Q: An isoleucine on one of the target's strands meets the binder through both its backbone and its side chain. It belongs to a response regulator transcription factor from Mucilaginibacter, and the binder is a nanobody.

Target: MNCFIIDDEPYSIDTLSSYIQETSSLTLVGSSSSAVDGMSKVLNAGDVDLVFLDVDMPTLSGIEIAKLLPQNISVIFCTAHARYAVKAFDVQAQDFLLKPVSFPRFLQAVNKVMASRHNVHQGNIDFQADALFINPGVKGKFVQITLHNILYIEGLKNYVLIHTNDGKNFITYLTMSEIQRSLTDKGFLRIHKSYIINKSKIVAIEGNTVKIEHDIDLPIGTTYREFFLQEITKFTLQSKRKN

Starting nanobody: QVQLVESGGGLVQAGGSLRLSCAASGRTSSIHDMGWFRQAPGKEREIVGAIELSDGNTYYADSVRGRVTISRDYAQNTVYLQMNSLKPEDTAVYYCAAITGIIIDGGYDREFYQYWGQGTQVTVSS

Predicted starting complex, target first:
């Protein structure tokens, strides 16, 4: 879901940008500290799905901007002033966030928008993506990672990298074994002491190398090869024209 | 790609001050965290401090606590390291570094930083 931020306070833009970056289903496509400039960019881009919109801005209020935006663009207000909640009802905003915005409240608002848009665009199947939830405890951050967005997971000496479709890497001190257990029966395979792959992202298998999306090649470890081949055979069609 | 360029290094007397700058260019909207590291001769590269760009929160290593300040200029994609009360043991090459990854847990380990500047020399004379 493509997001744009319009807020005249730099710290508000930075906070929301960080939250969007921590949410794998969202992509930040732009921001503006000017109400008029921001509205123009949103309208001209044509691909914005969601706008985080400050209400109290110079020259043009966020309420006025919300009235001018196409109905297919969802709006979440983000303001320091609770008195605007009544006016937000009048423009049918999806949610209203009081500054300072917490990540749980941000996530609640985003999930409400995603649920609303998913139901509108549902053709045949209501997909609910499985997710990996990581709570580090020390920093107090809750991180949600949609499993479908994960390309592969890489173990390093002191930490694990979770690589996603949009190039967002999630860095954690969890072990490869802990993550492997969390992904049991979720469509992931461990192929190396240092690699877990998403089966749905496999493009080709050539020798001892798995090719995944985005031209990424990963080696199959010697001790993992037999199990990997057994698992791959379960969903592989065999051409009978090759003997 | 992200490119980082440090400036502001030089020779300074003990007790003096320096302000280092790190200008980021390229795909800077993807940067989540920026940090300053230093490497003294014969030692490993160590963190000096870091700033999380989303909320402005800063971290400082104990060895420099109270003597340095990290700040940013949003308009210029620039991060600053203000160093005061400099000591001869602060002599090192200072590196700017950036992460495009999101740190879920852990500290400010150099292994997390993907992009590095070429470094700027700071020399503190006694």
């Amino acid at each position: 879901m493509n997001c744009f931020i319009i807020d005249d306070e730099p710290y508000s833009i930075d906070t929301l940008s960080s939250y969007i970056q921590e949410t794998s289903s969202l992509t930040l496509v732009g921001s503006s500290s000017s109400a008029v400039d921001g509205m123009s960019k949103v309208l001209n881009a044509g691909d914005v799905d969601l706008v985080f919109l400050d209400v109290d801005m110079p020259t043009l209020s966020g309420i006025e901007i919300a009235k001018l935006l196409p109905q297919n663009i969802s709006v979440i207000f983000c303001t320091a002033h609770a008195r605007y909640a009544v006016k937000a009802f009048d423009v049918q905003a999806q949610d209203f966030l009081l500054k300072p915005v917490s990540f749980p409240r941000f996530l609640q608002a985003v999930n409400k928008v995603m649920a609303s848009r998913h139901n509108v665009h549902q053709g045949n199947i209501d997909f609910q993506a499985d997710a990996l939830f990581i709570n580090p405890g020390v920093k107090g951050k809750f991180v949600q990672i949609t499993l479908h967005n994960i390309l592969y997971i890489e173990g390093l000496k002191n930490y694990v990298l979770i690589h996603t479709n949009d190039g967002k890497n999630f860095i954690t001190y969890l072990t490869m074994s802990e993550i492997q257990r969390s992904l049991t029966d979720k469509g992931f395979l461990r192929i190396h002491k240092s690699y877990i792959i998403n089966k749905s992202k496999i493009v080709a298998i050539e020798g001892n190398t798995v090719k995944i999306e985005h031209d990424i090649d990963l080696p199959i470890g010697t001790t993992y090869r037999e199990f990997f081949l057994q698992e791959i055979t379960k969903f592989t069609l065999q051409s009978k024209r090759k003997n | 790609q992200v490119q980082l360029v440090e400036s502001g290094g030089g020779l300074v007397q003990a007790g003096g001050s320096l302000r280092l700058s790190c200008a980021a260019s390229g795909r800077t909207s993807s940067i989540h965290d920026m940090g300053w590291f230093r490497q003294a001769p014969g030692k490993e590269r160590e963190i000096v401090g870091a700033i999380e760009l989303s909320d402005g929160n800063t971290y400082y290593a104990d060895s420099v606590r109270g003597r340095v300040t990290i700040s940013r200029d949003y308009a210029q994609n620039t991060v600053y390291l203000q160093m005061n009360s400099l000591k001869p043991e602060d002599t090192a090459v200072y590196y700017c570094a950036a992460i495009t990854g999101i740190i879920i847990d852990g500290g400010y380990d150099r292994e997390f930083y993907q992009y590095w500047g070429q470094g700027t020399q700071v020399t503190v004379s006694s």

How do the two fit together?

A: That is the target's Ile171, numbering each chain sequentially rather than by an antibody scheme. All structures and binding outcomes here come from prediction, not measurement.

The nanobody binds through CDR3. Its Ile102 forms backbone hydrogen bonds with the target's Asn169 and Ile171, and its Ile104 with Ile171, much as neighboring strands pair in a sheet. The Ile104 side chain lies in a largely nonpolar patch that includes Ile134, Pro136, Val143 and Phe170. Further along the loop, Asp105, Asp109, Glu111 and Phe112 engage the target around Asn158, Tyr159, Thr172 and Tyr173.

This design is the initial reference. Each mutant is built on the reference and replaces it only if predicted to bind better.

Q: What does D105Y/D109P do?

A: Predicted binding is weaker, and the mutant has no reliable pose. In the reference, Asp105 hydrogen-bonds to the target's Thr172 and the backbone of Tyr173, while Asp109 bonds to Tyr173. A bulky ring and a proline probably cannot reproduce those bonds, though their effects cannot be separated.

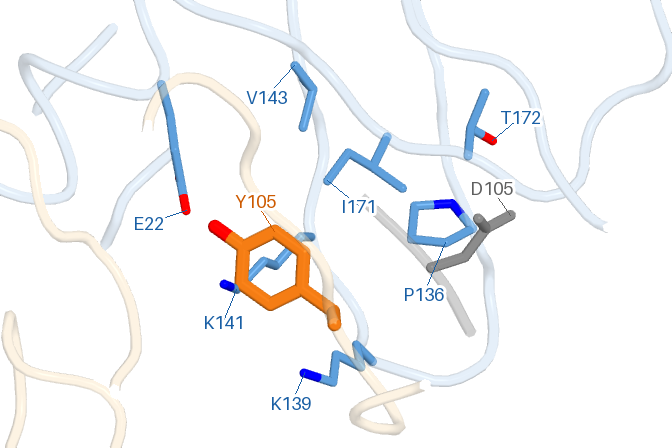
D105Y overlaid on the earlier pose near Pro136 and Thr172, with the old side chain gray, the new one orange and target residues blue. Throughout, dashed lines are the polar contacts of just the one model drawn; a bond that most other predictions lack is treated as absent in the text.

Q: And S29T/H32T/G107L?

A: The calculation disfavors it and finds no convincing placement. Ser29 and His32 in CDR1 and Gly107 in CDR3 have no stable target contacts to lose, so the contacts leave this unexplained.

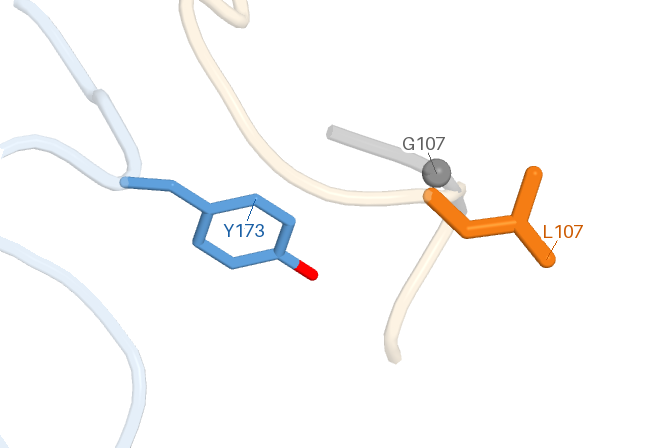
G107L overlaid on the earlier pose beside the target's Tyr173.

Q: What about D109G alone?

A: The modelled interaction gets weaker, with the pose left uncertain. Glycine removes the carboxylate that bonds to the target's Tyr173 and also loosens the backbone. Either could contribute, but this single mutation shows that Asp109 matters to the prediction.

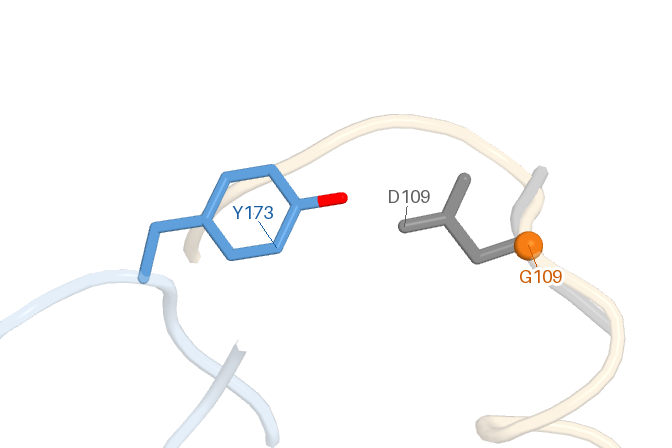
D109G overlaid on the earlier pose next to the target's Tyr173.

Q: How does S29N/D55Y/I102L fare?

A: It is predicted to diminish binding, and no dependable pose emerges. Of the original residues, only Ile102 holds the target, pairing through its backbone and resting against Phe170. Leucine lacks the beta branch that suits an extended strand, which may matter, although the CDR1 and CDR2 mutations could also be responsible.

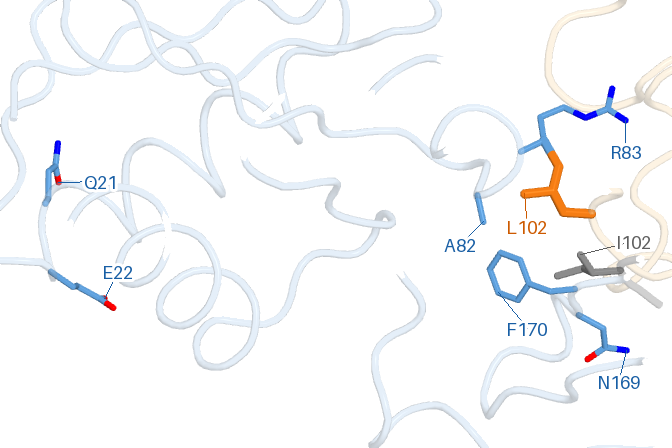
I102L with target residues including Asn169, Phe170, Glu22 and Arg83.

Q: What happens with S30D/G106A/F112E?

A: Predicted binding weakens, and the arrangement of the complex is unclear. Ser30 has no lasting contact, and Gly106 only grazes the target's Lys139 and Tyr173. Phe112, however, nestles against Tyr159, Ile171 and Tyr173, so putting a charge on that greasy surface is the likeliest cause.

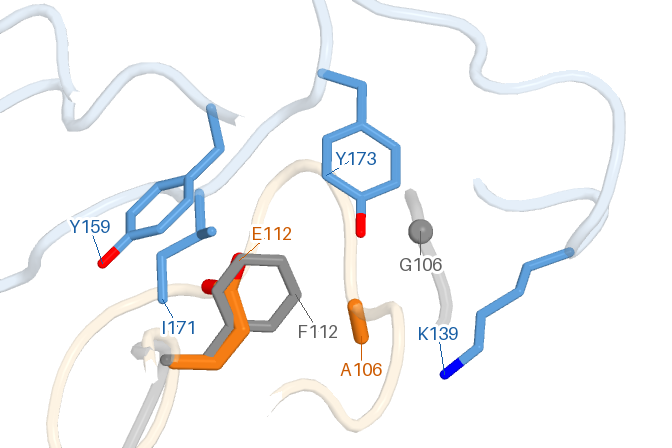
F112E and G106A overlaid on the earlier pose, with the target's Lys139, Tyr159, Ile171 and Tyr173.

Q: And D55G/G107S/F112Q?

A: This mutant is disfavored by the calculation and also lacks a trustworthy pose. Asp55 and Gly107 make no regular contact, which points toward Phe112. Glutamine is neutral, so the problem may be loss of the nonpolar ring rather than charge alone, though neither mutant isolates position 112.

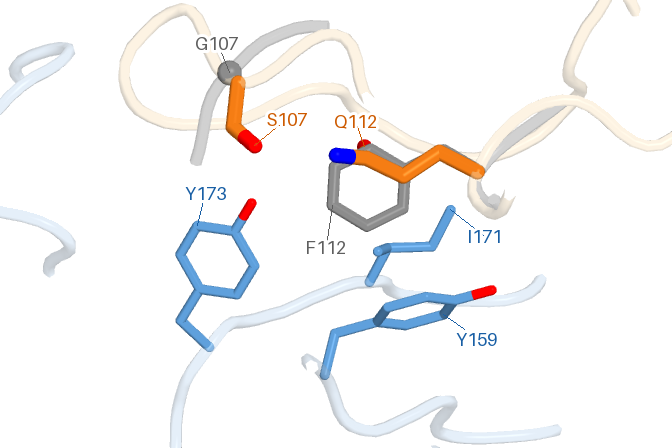
F112Q and G107S overlaid on the earlier pose near the target's Tyr159, Ile171 and Tyr173.

Q: What comes of G101Y/G107K?

A: The modelled interaction gets stronger, and this becomes the reference. Gly101 only skims the target's Asn169 and Ile171, whereas tyrosine spreads over both and reaches Leu161, His163 and Phe170. Lys107 leans on Tyr173, which the glycine does not. The pose shifts, with the binder's Ile103 taking up packing against Ile171 as Ile104 gives it up. Covering more of the strand surface plausibly helps, but the gain belongs to the pair.

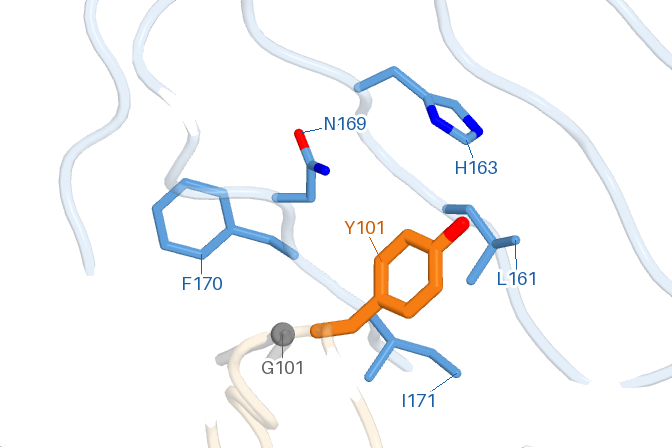
G101Y with the target's Leu161, His163, Asn169, Phe170 and Ile171.

Q: How about H32N/I99T/E111R?

A: The calculation favors it, so all three mutations carry forward. In the shifted pose, Glu111 lies against the target's Tyr159 and bonds to it through the backbone. Arginine keeps the packing and trades that bond for one to Asn158, which its long, hydrogen-donating side chain suits. Position 32 stays out of contact, Thr99 loses a faint touch on Ile171, and Tyr101 comes off His163. Arg111 is the most visible contributor, but it is not tested alone.

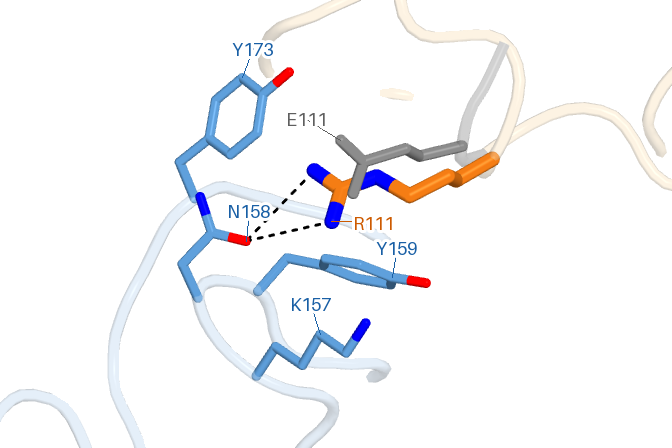
E111R with the target's Lys157, Asn158, Tyr159 and Tyr173.

Q: What is the result of Y101L/G106R/D109S?

A: Predicted binding is weaker. Leu101 still covers the target's Leu161 and Ile171 but misses Asn169. Ser109 merely brushes Tyr173 where aspartate forms a hydrogen bond, and Arg106 only grazes Val138. Arg111 also loses Asn158 and Tyr159. Lys107, lacking a firm contact in the current reference, returns to Tyr173, apparently without making up for these losses.

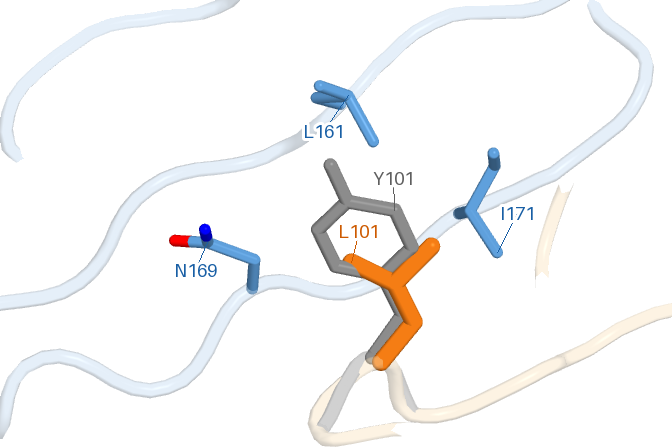
Y101L with the target's Leu161, Asn169 and Ile171.

Q: And I103V?

A: The modelled interaction gets much weaker. Valine still sits against the target's Ile171, but the binder's Arg111 loses its bond to Asn158. Removing a single carbon may alter how the loop seats, although the contacts explain little of so large a drop.

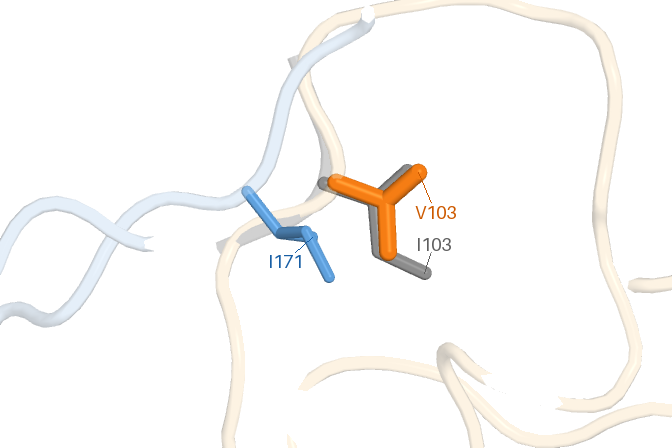
I103V beside the target's Ile171.

Q: What does I104V/G106R/R111S do?

A: It is predicted to diminish binding. Val104 keeps the backbone pairing and most of the nonpolar patch but falls short of the target's Pro136. Arg106 brings a positive charge close to the target's Lys141, where repulsion is likely. Ser111 hydrogen-bonds to Tyr159 instead of Asn158, and Lys107 picks up Tyr173. Any of the three mutations could account for the decline.

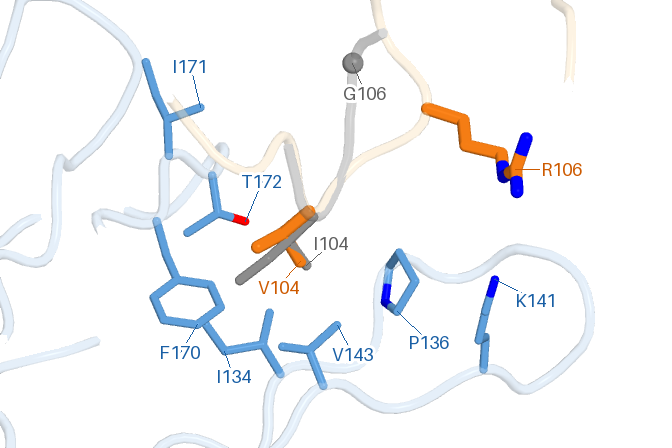
I104V and G106R with target residues including Ile134, Pro136, Lys141, Val143 and Phe170.

Q: How does Y101W/I103M/R111D compare?

A: The calculation disfavors it. Tryptophan, despite its size, retains the target's Leu161 and Ile171 but not Asn169, suggesting that shape counts for more than bulk. Met103 still touches Ile171. Asp111 packs on Tyr159 and bonds to it through the backbone, but gives up Asn158.

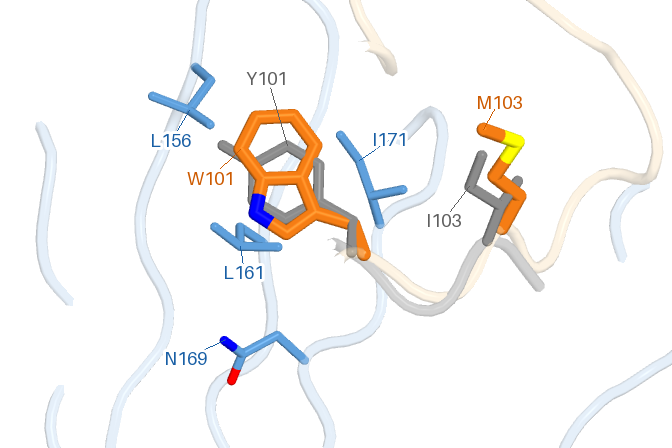
Y101W and I103M, with the old binder overlaid on the new pose, near the target's Leu161, Asn169 and Ile171.

Q: What about Y101A/R111E?

A: Predicted binding is far weaker. Alanine reaches only the target's Ile171, leaving Leu161 and Asn169 behind. Glu111 forms a salt bridge with the target's Lys157, but Arg111's contacts with Asn158 and Tyr159 are gone, as is the bond from Asp109 to Tyr173. An exposed ion pair seems poor compensation for all that.

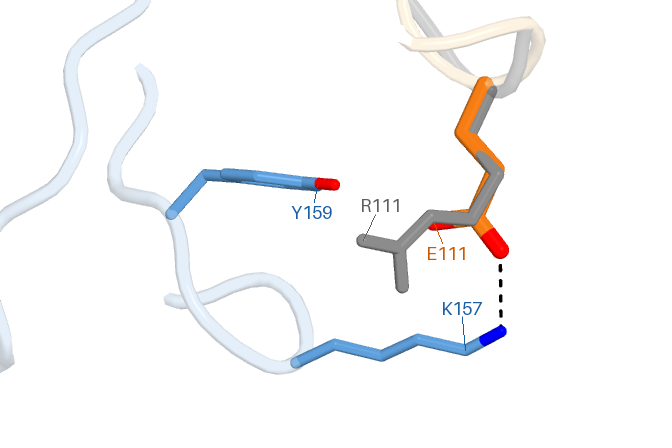
R111E, with the old binder overlaid on the new pose, near the target's Lys157 and Tyr159.

Q: And K107T?

A: It is strongly disfavored by the calculation. Lys107 has no persistent contact in the reference, and threonine actually gains one with the target's Tyr173. Yet Asp109 loses its bond to that tyrosine, and Arg111 switches its bond from Asn158 to Tyr159. A branched residue here may reshape the loop at its neighbors' expense.

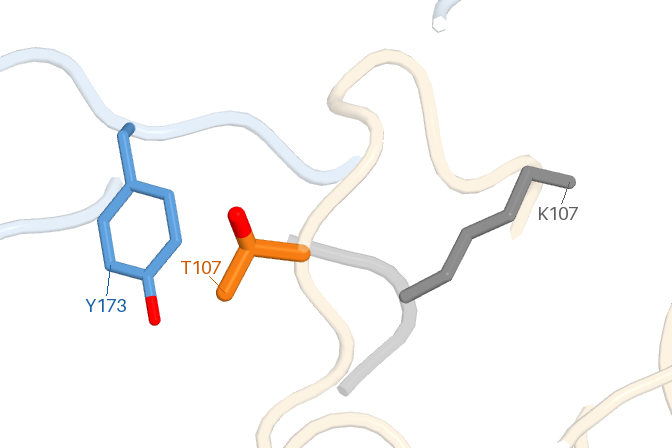
K107T, with the old binder overlaid on the new pose, beside the target's Tyr173.

Q: What follows from Y101F/I104K/F112D?

A: The modelled interaction weakens sharply, and no credible pose remains. Lysine puts a charge where Ile104 meets the target's Ile134, Val143 and Phe170, and aspartate puts another where Phe112 meets Tyr159, Ile171 and Tyr173. Both probably suit those surfaces badly, so little can be concluded about removing Tyr101's hydroxyl.

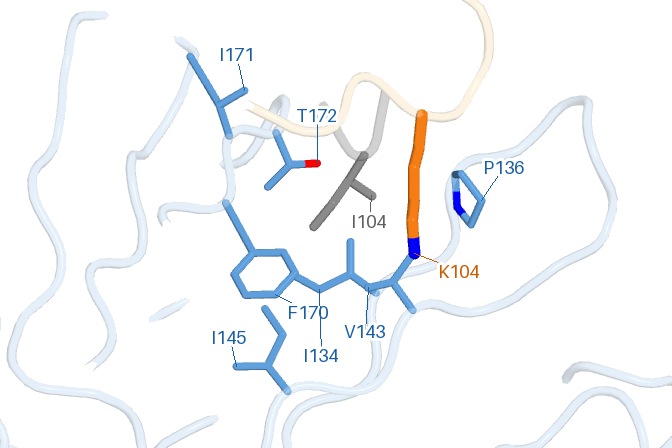
I104K overlaid on the earlier pose among target residues including Ile134, Pro136, Val143 and Phe170.

Q: How does L53W do?

A: It is predicted to boost binding and becomes the reference. Neither leucine nor tryptophan at this CDR2 position makes a sustained target contact, but the binder's Tyr108 now rests on the target's Tyr173. The larger ring might help position CDR3 indirectly, though the contacts do not show how.

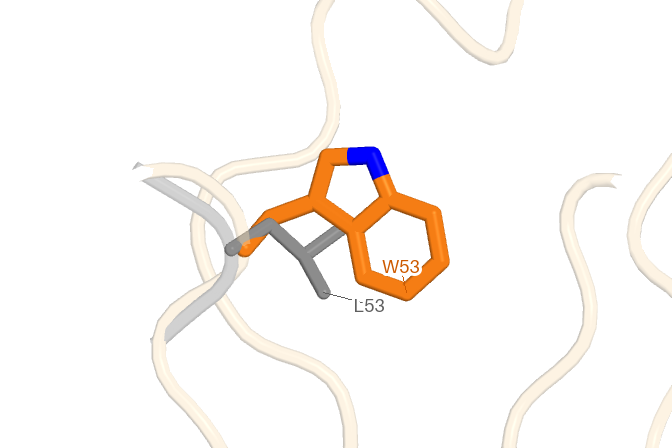
L53W, with the old binder overlaid on the new pose and no target residue close enough to draw.

Q: And D55N/I102P?

A: Predicted binding is much weaker, with no well-defined pose. Asp55 has no stable contact, whereas Ile102 lies against the target's Lys168 and Phe170 and pairs with the backbone of Asn169 and Ile171. Proline has no amide hydrogen to donate and fits a paired strand poorly, making it the probable cause.

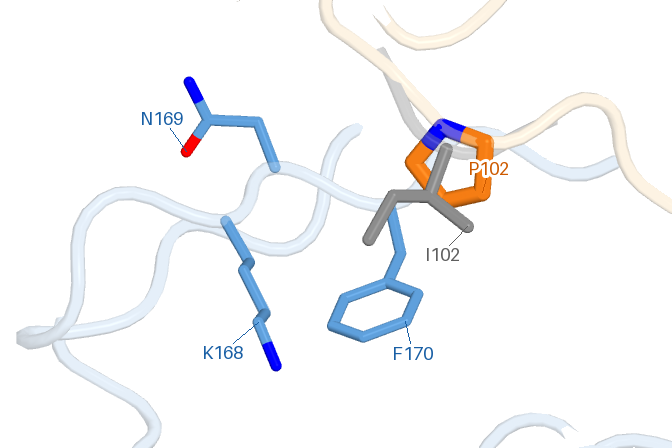
I102P overlaid on the earlier pose near the target's Lys168, Asn169 and Phe170.

Q: Which design comes out best overall?

A: The one carrying H32N/L53W/I99T/G101Y/G107K/E111R. Its predicted binding is far stronger than that of the starting nanobody, although confidence in the modelled interface is only moderate.

Final nanobody: QVQLVESGGGLVQAGGSLRLSCAASGRTSSINDMGWFRQAPGKEREIVGAIEWSDGNTYYADSVRGRVTISRDYAQNTVYLQMNSLKPEDTAVYYCAATTYIIIDGKYDRRFYQYWGQGTQVTVSS

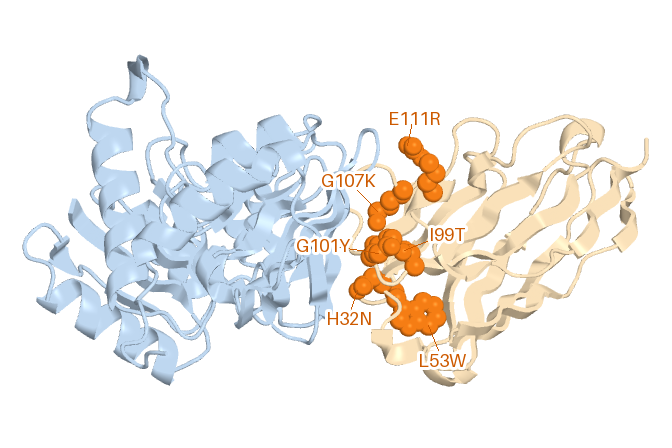
The whole final complex, with the target pale blue, the binder pale orange and side chains that differ from the start as orange spheres.

Q: So what does this target want from a binder?

A: The predictions favor a CDR3 that pairs with the target's Asn169 to Ile171 backbone and covers the surface on either side. That means isoleucines at binder positions 102 to 104, facing Phe170, Ile171 and the patch around Ile134 and Val143. Tyr101 covers Leu161 and Asn169, and Phe112 sits against Tyr159, Ile171 and Tyr173.

Around this core, they favor hydrogen-bonding side chains: Asp105 for the target's Thr172 and Tyr173, Asp109 for Tyr173, and Arg111 for Asn158. Lys107 and Trp53 are also preferred, perhaps for their influence on the loop.

They argue against proline in the paired strand, charge at 104, polar residues at 112, small side chains at 101, and arginine at 106 near the target's Lys141. Those warnings come from combined mutations, so they are less certain than the evidence against D109G, I103V and K107T, each disfavored on its own.